# Mutating a nanobody against a Knr4/Smi1-like protein

The target is a Knr4/Smi1-like domain-containing protein from the Rhizobium/Agrobacterium group.

Target sequence: MLGRLRHGYQLPGASLSEIEACEASISIILPEDYKAFLRISNGFNDEVGQGYLVLWSVAELAKADGYELFEFQVDRFLIGSNGGPTAYGIIGGSYISIPFVFAGAWSDEVRVLGRTFDEFTRAVEAGEGS

Starting nanobody, numbered sequentially: QVQLQESGGGLVQPGGSLRLSCIASGRTSSLVAVGWFRQVPGKERTFVSGIILITDITYYVNSVKGRFTISRDRAKNTVYLQMNSLKPEDTAVYYCAATGRRNLNSYWGQGTQVTVSS

Folding the sequences together gives this model.
Amino acid sequence: MLGRLRHGYQLPGASLSEIEACEASISIILPEDYKAFLRISNGFNDEVGQGYLVLWSVAELAKADGYELFEFQVDRFLIGSNGGPTAYGIIGGSYISIPFVFAGAWSDEVRVLGRTFDEFTRAVEAGEGS
Amino acid sequence: QVQLQESGGGLVQPGGSLRLSCIASGRTSSLVAVGWFRQVPGKERTFVSGIILITDITYYVNSVKGRFTISRDRAKNTVYLQMNSLKPEDTAVYYCAATGRRNLNSYWGQGTQVTVSS
Repeated sequence: MLGRLRHGYQLPGASLSEIEACEASISIILPEDYKAFLRISNGFNDEVGQGYLVLWSVAELAKADGYELFEFQVDRFLIGSNGGPTAYGIIGGSYISIPFVFAGAWSDEVRVLGRTFDEFTRAVEAGEGS
Repeated sequence: QVQLQESGGGLVQPGGSLRLSCIASGRTSSLVAVGWFRQVPGKERTFVSGIILITDITYYVNSVKGRFTISRDRAKNTVYLQMNSLKPEDTAVYYCAATGRRNLNSYWGQGTQVTVSS
């Protein structure tokens, strides 16, 4: 497990069946490295170096109405926040940040933070992800 | 599908107050944030204020801090913008917008006109 996150391991890990149920509910296969983290900690909410990281539990990830699933490209969704105005998500297997509310197209507001969970959390640790 | 309906706009003198409402209906359980934007004719929409529905954390553009307050009534699925100490430069069409957890597109209301003039 990444040392930058060890302080925040206050949540029990999600079971494999809970993660699979979440994936089925949202019709998305989560990245393997993110699922490995969820099995250790079912969410996160703490400072990480220069940043702040909130990752939602599998129960929170599974909250959706079916209408949004039909509108989505199934490869993009939110997973948490910086505890403030910035959301974190996954698009096309990459970890991204985006303002929670924005005026333009989402594609103009997205910032790619990394292609792996390690790269993503390192970016958050460095204070990136505005 | 989520529908947003703004209300509460109008004409007010400088120094006055208005309270805008944004009522959300439809499949609102997936919403994670609501914000207010404003648009002056001939210019782009600009951010005014936002609230994160999971945490109730609020944030504001600097020009309205201390004058505007965003809040919500969870039972009524309504977000409010209390606008105090209004100035002529606050004159705009105000829009509410909501962001879904999986749909990165914002849902938008129709807008409500706020006019501040003597």

Every structure and binding outcome here was computed, and nothing was measured.

## Y59V + N105K

In the starting nanobody, the first working design, CDR2's Tyr59 lay against target Pro85 and Val101, while CDR3's Asn105 grazed target Trp106. Predicted binding was weaker after these mutations. The variant could not be placed reliably, but valine may have been too short to replace the ring.

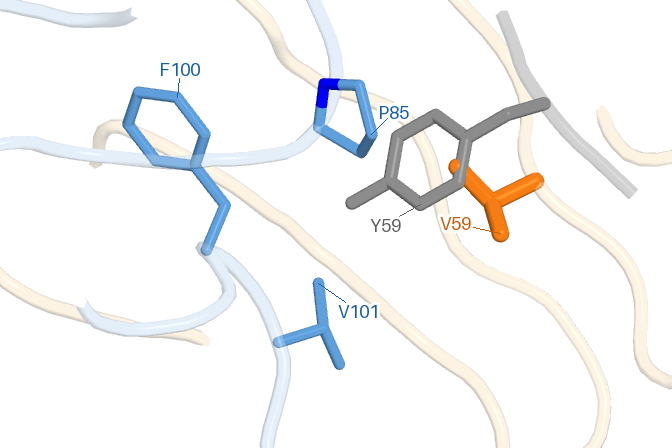
Y59V near target Pro85, Phe100 and Val101, with the old side chain gray, the new one orange and target residues blue. In every panel, a dashed line is a polar contact in that particular model; the text counts only contacts that most of the models share.

## G35L + I52T + Y59I

Gly35 in CDR1 brushed target Val101, Ile52 in CDR2 met target Gly84 and Phe100, and Tyr59 covered target Pro85 and Val101. This variant was predicted to destabilize the complex. Its pose was uncertain, though losing the ring at 59 may again have mattered.

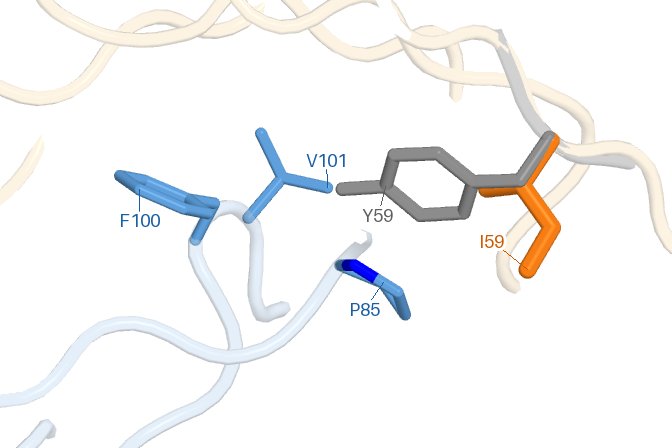
Y59I, overlaid on the earlier pose, near target Pro85, Phe100 and Val101.

## R101W + N103T

In CDR3, Arg101 hydrogen-bonded to the backbone of target Glu60 and Lys63, and Asn103 touched target Glu68 and Phe72. Predicted binding was stronger, making this the working design. Trp101 rested on target Trp56 and Ala64, while Thr103's backbone hydrogen-bonded to target Glu68 and Arg76. Burying a large ring and securing the loop's backbone could both have helped.

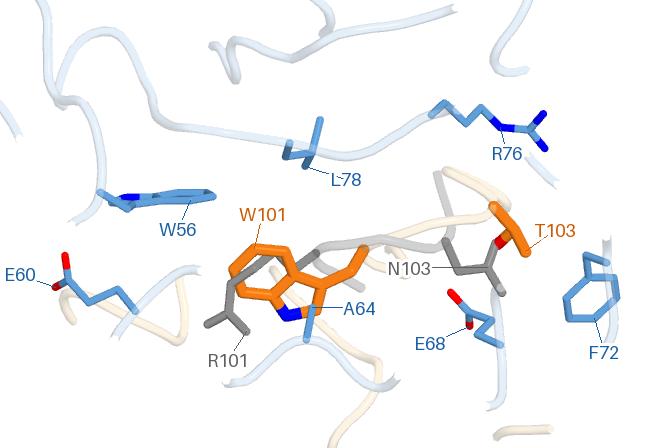
R101W + N103T among target Trp56, Ala64, Glu68 and Arg76.

## V34L + T99K + W101R

CDR1's Val34 skimmed target Val101, CDR3's Thr99 hydrogen-bonded to the backbone of target Phe100, and Trp101 sat against target Trp56 and Ala64. Predicted binding became much weaker. No dependable pose emerged, but these greasy surfaces plausibly disfavored the added charges.

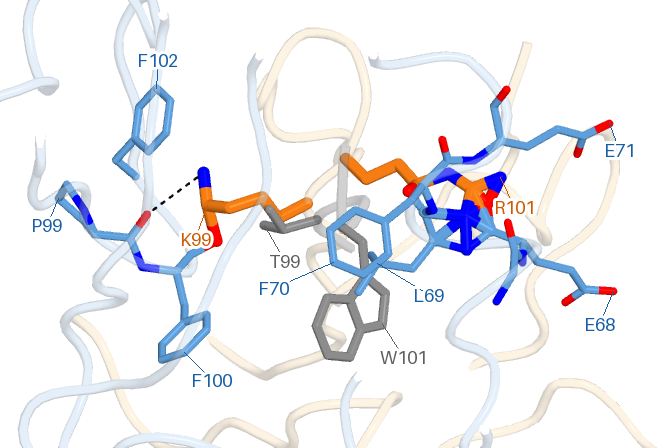
W101R + T99K with target Tyr67, Glu68, Phe100 and Phe102.

## R27G + Y107N

CDR1's Arg27 formed a salt bridge with target Asp65 and leaned on target Tyr67, while Tyr107 in CDR3 hardly reached target Glu68. The pair was predicted to destabilize the complex greatly. The pose was unresolved, although glycine could not have kept that salt bridge.

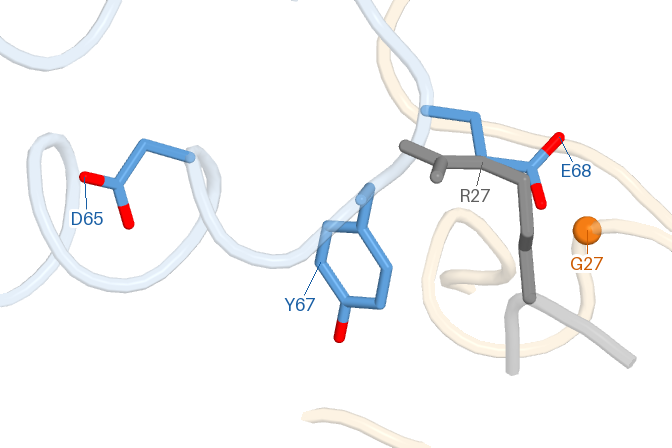
R27G beside target Asp65, Tyr67 and Glu68.

## G35M + R102I

Gly35 lay at the edge of target Val101. CDR3's Arg102 hydrogen-bonded to the backbone of target Ile26 and touched target Ile28, Glu68 and Phe77. Predicted binding weakened. Met35 reached target Phe100 and Val101, and Ile102 found target Leu69 and Val74, but the Ile26 bond vanished. Nonpolar contact perhaps could not replace arginine's reach and hydrogen bonding.

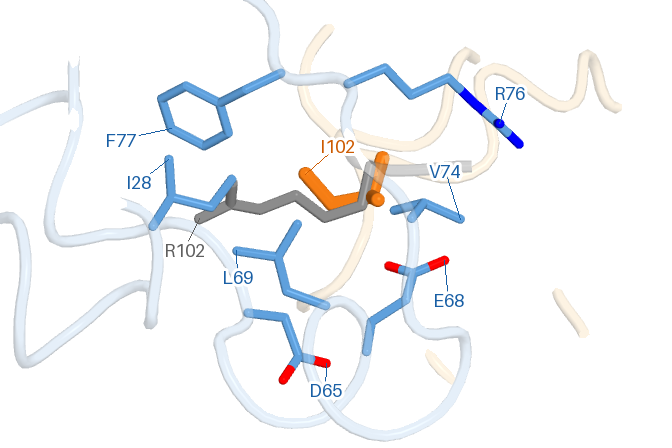
R102I among target Ile28, Glu68, Leu69, Val74 and Phe77.

## T99R + W101R + T103N

Thr99 touched target Phe100 and Phe102, Trp101 met target Trp56 and Ala64, and Thr103 adjoined target Glu68 and Arg76. The complex was predicted to be far less stable. No pose was trustworthy, but the variant undid both accepted mutations and again put a charge at 99.

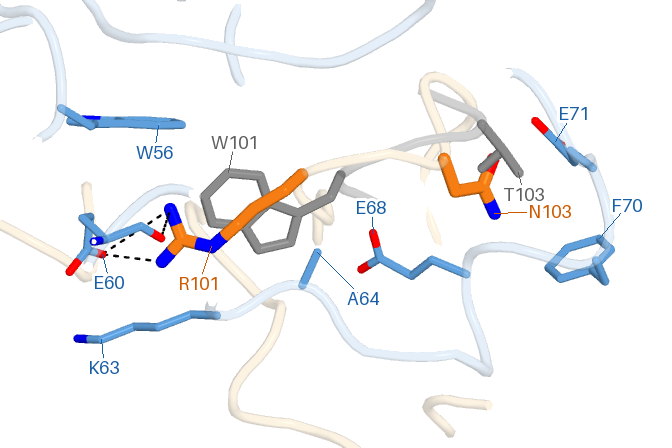
W101R + T103N with target Trp56, Glu60, Ala64 and Glu68.

## S29D + I57L + Y107N

Ser29 in CDR1 hydrogen-bonded to target Asp65, while CDR2's Ile57 and CDR3's Tyr107 grazed target Gly83 and Glu68, respectively. Predicted binding was much weaker, and the placement was uncertain. Asp29 may have repelled target Asp65, though Y107N had also appeared in an earlier large loss.

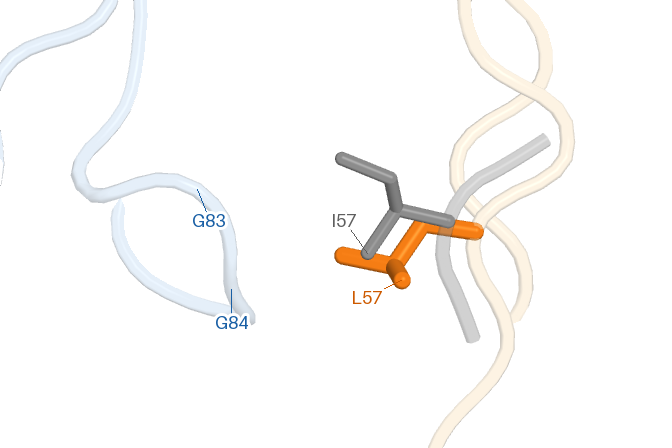
I57L beside target Gly83 and Gly84.

## S30R + Y59T

CDR1's Ser30 hydrogen-bonded to target Glu68, and Tyr59 lay over target Gly84 and Pro85. These mutations were predicted to destabilize the complex sharply. Arg30 formed salt bridges with target Glu68 and Glu71, but Thr59 kept only Pro85, and CDR3 lost some packing. The new charge pairs apparently could not offset those losses.

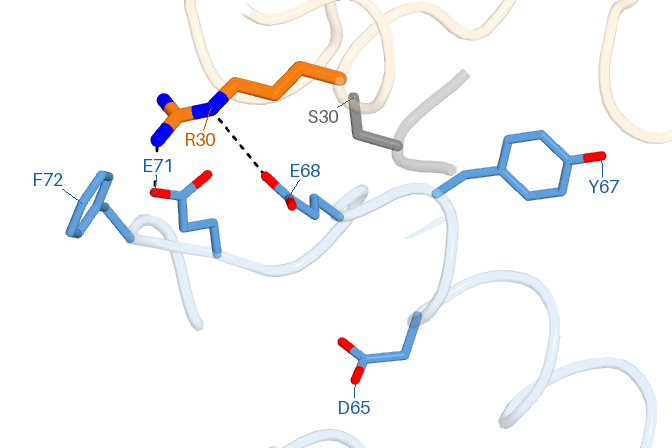
S30R near target Asp65, Glu68 and Glu71.

## V32F + T103A + L104Q

CDR1's Val32 touched target Leu78 and Phe100, and Thr103 met target Glu68 and Arg76. CDR3's Leu104 nestled among target Arg76, Leu78, Ile98 and Trp106. Predicted binding fell steeply. With no reliable pose, crowding by Phe32 and a polar Gln104 in oily surroundings remained only possible causes.

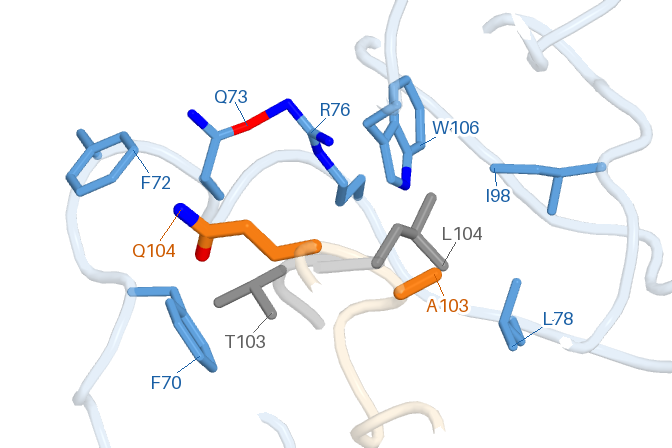
L104Q + T103A with target Arg76, Leu78, Ile98 and Trp106.

## I57R + R102T

Ile57 brushed target Gly83, while Arg102 stretched to target Ile26, Ile28 and Phe77. The variant's predicted binding was weaker. Arg57 added no contact, and Thr102 touched target Leu69 and kept a backbone bond to target Arg76. Threonine was probably too short for arginine's more distant partners.

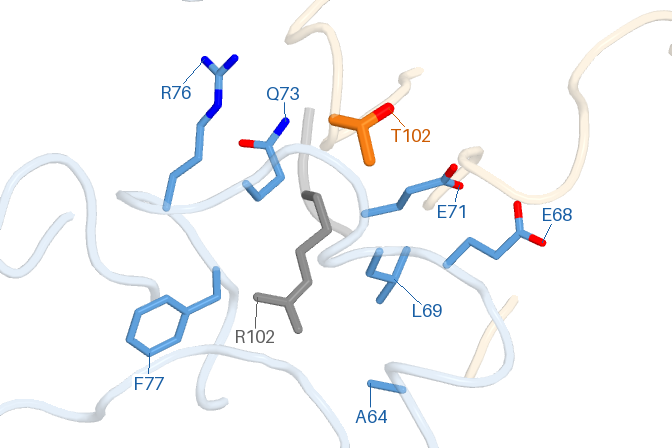
R102T near target Leu69, Arg76 and Phe77.

## I52V + T55D + T99Y

In CDR2, Ile52 met target Phe100, and Thr55 had no consistent partner. Thr99 bonded to the backbone of target Phe100 and touched Phe102. These mutations were predicted to stabilize the complex and entered the working design. Tyr99 lay against target Val101 and Phe102, hydrogen-bonding to the latter's backbone, and Arg102 gained a salt bridge with target Asp65. Val52 and Asp55 found no new partners, so tyrosine was the likeliest contributor, though it was not tested alone.

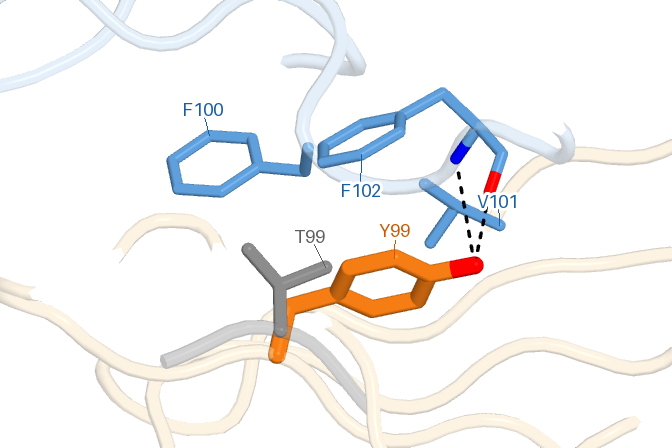
T99Y beside target Phe100, Val101 and Phe102.

## S30N + Y99D + L104K

Ser30 touched target Tyr67, Tyr99 covered target Val101 and Phe102, and Leu104 met target Arg76, Leu78 and Trp106. Much weaker binding was predicted, and the pose shifted. Asn30 only grazed target Glu68, Asp99 sat against nonpolar target Phe100 and Val101, and Lys104 approached target Arg76. Burying charge and bringing like charges together were both probably costly.

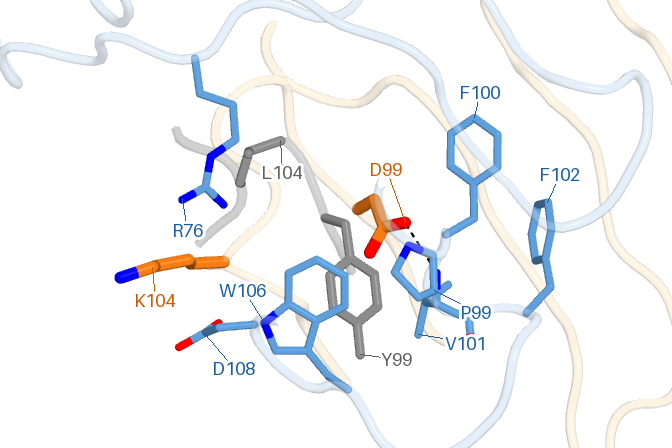
L104K + Y99D with target Arg76, Phe100, Val101 and Asp108.

## V52I + Y99K + T103N

Val52 touched target Phe100, Tyr99 lay on target Val101 and Phe102, and Thr103's backbone bonded to target Arg76. The prediction was a strongly destabilized complex. Ile52 added contact with target Trp56, but Asn103 had no steady partner, and framework Phe37 and Phe47 lost packing. Lys99 lay among target Leu78, Phe100 and Phe102, a likely poor home for charge.

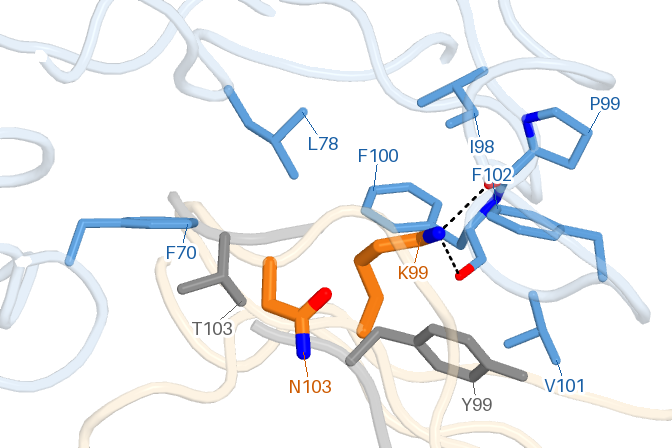
Y99K + T103N with target Leu78, Phe100 and Phe102.

## S30I + G35P + G50D

Ser30 rested on target Tyr67, while Gly35 and CDR2's Gly50 both skirted target Val101. Predicted binding was far weaker. The pose could not be established, but proline may have distorted the nanobody's strand, and aspartate may have brought charge against the valine.

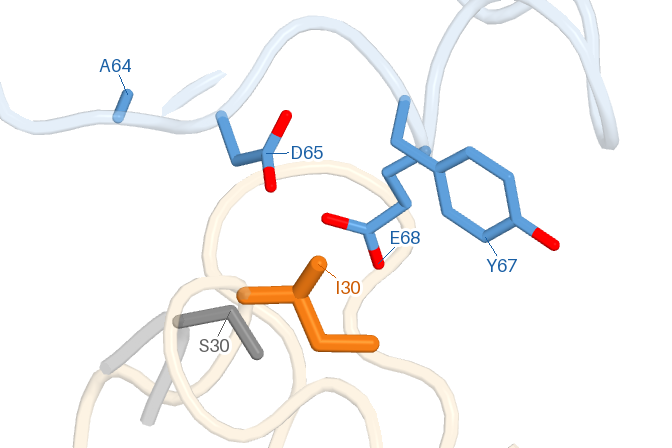
S30I near target Asp65, Tyr67 and Glu68.

## R102L + T103W + N105I

Arg102 bonded to the backbone of target Ile26 and Arg76 and paired with target Asp65. Thr103's backbone bonded to target Arg76, and Asn105 brushed target Arg76 and Trp106. The variant was predicted to destabilize the complex. It docked differently, with Leu102's backbone bonded to target Tyr67, Trp103 on target Gly84, Pro85, Phe100 and Val101, and Ile105 scarcely engaged. Losing the loop's polar anchors may have allowed the move.

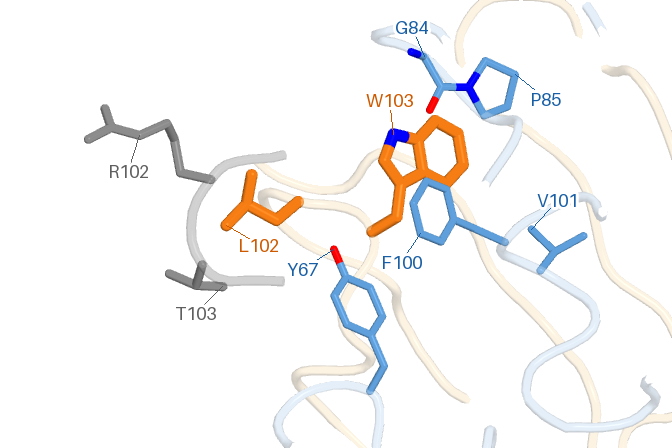
R102L + T103W, with the old binder overlaid on the new pose, near target Tyr67, Pro85 and Phe100.

## Y59F + L104I + N105L

Tyr59 covered target Pro85 and Val101, Leu104 met target Arg76, Leu78 and Trp106, and Asn105 grazed target Arg76 and Trp106. Stronger binding was predicted, and the mutations were kept. Phe59 added target Gly84, Ile104 traded target Trp106 for Phe102, and Leu105 stayed peripheral. Trp101 gained contact with target Ile26 and a bond to the backbone of target Leu78, although Arg102 lost its salt bridge. Preserving the ring and nonpolar character while adjusting shape plausibly improved the fit.

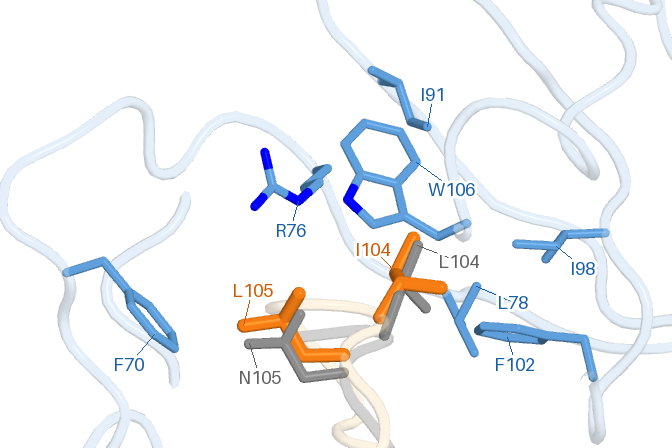
L104I + N105L with target Arg76, Leu78, Phe102 and Trp106.

## What this target wants

The best design carried I52V + T55D + Y59F + T99Y + R101W + N103T + L104I + N105L. Its predicted binding was much stronger than the start's, and its interface was modelled with moderate confidence.

Final sequence: QVQLQESGGGLVQPGGSLRLSCIASGRTSSLVAVGWFRQVPGKERTFVSGIVLIDDITFYVNSVKGRFTISRDRAKNTVYLQMNSLKPEDTAVYYCAAYGWRTILSYWGQGTQVTVSS

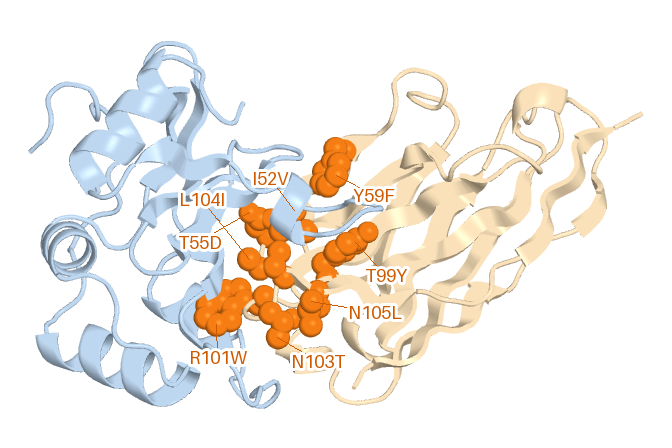
The final complex, with the target pale blue, the binder pale orange and the mutated side chains as orange spheres.

The predictions favored nonpolar cover for the target's loop from Phe100 to Ala103, supplied by binder Val32, Ala33, Phe37, Phe47, Val52 and Trp108. They also favored aromatic rings at binder positions 59, over target Pro85; 99, against target Val101 and Phe102; and 101, among target Ile26, Ile28, Ala64 and Phe77.

Elsewhere in CDR3, the preferred residues were a long, hydrogen-bonding arginine at 102, threonine at 103 with its backbone bonded to target Arg76, and an aliphatic side chain at 104 beside target Leu78. In CDR1, small polar Ser30 suited target Glu68.

The predictions argued against charge at binder positions 99 and 101, polar residues at 104, losing the ring at 59, and replacing Gly35, Arg102 or Tyr107. Because mutations always came in groups, each of these preferences remained an inference.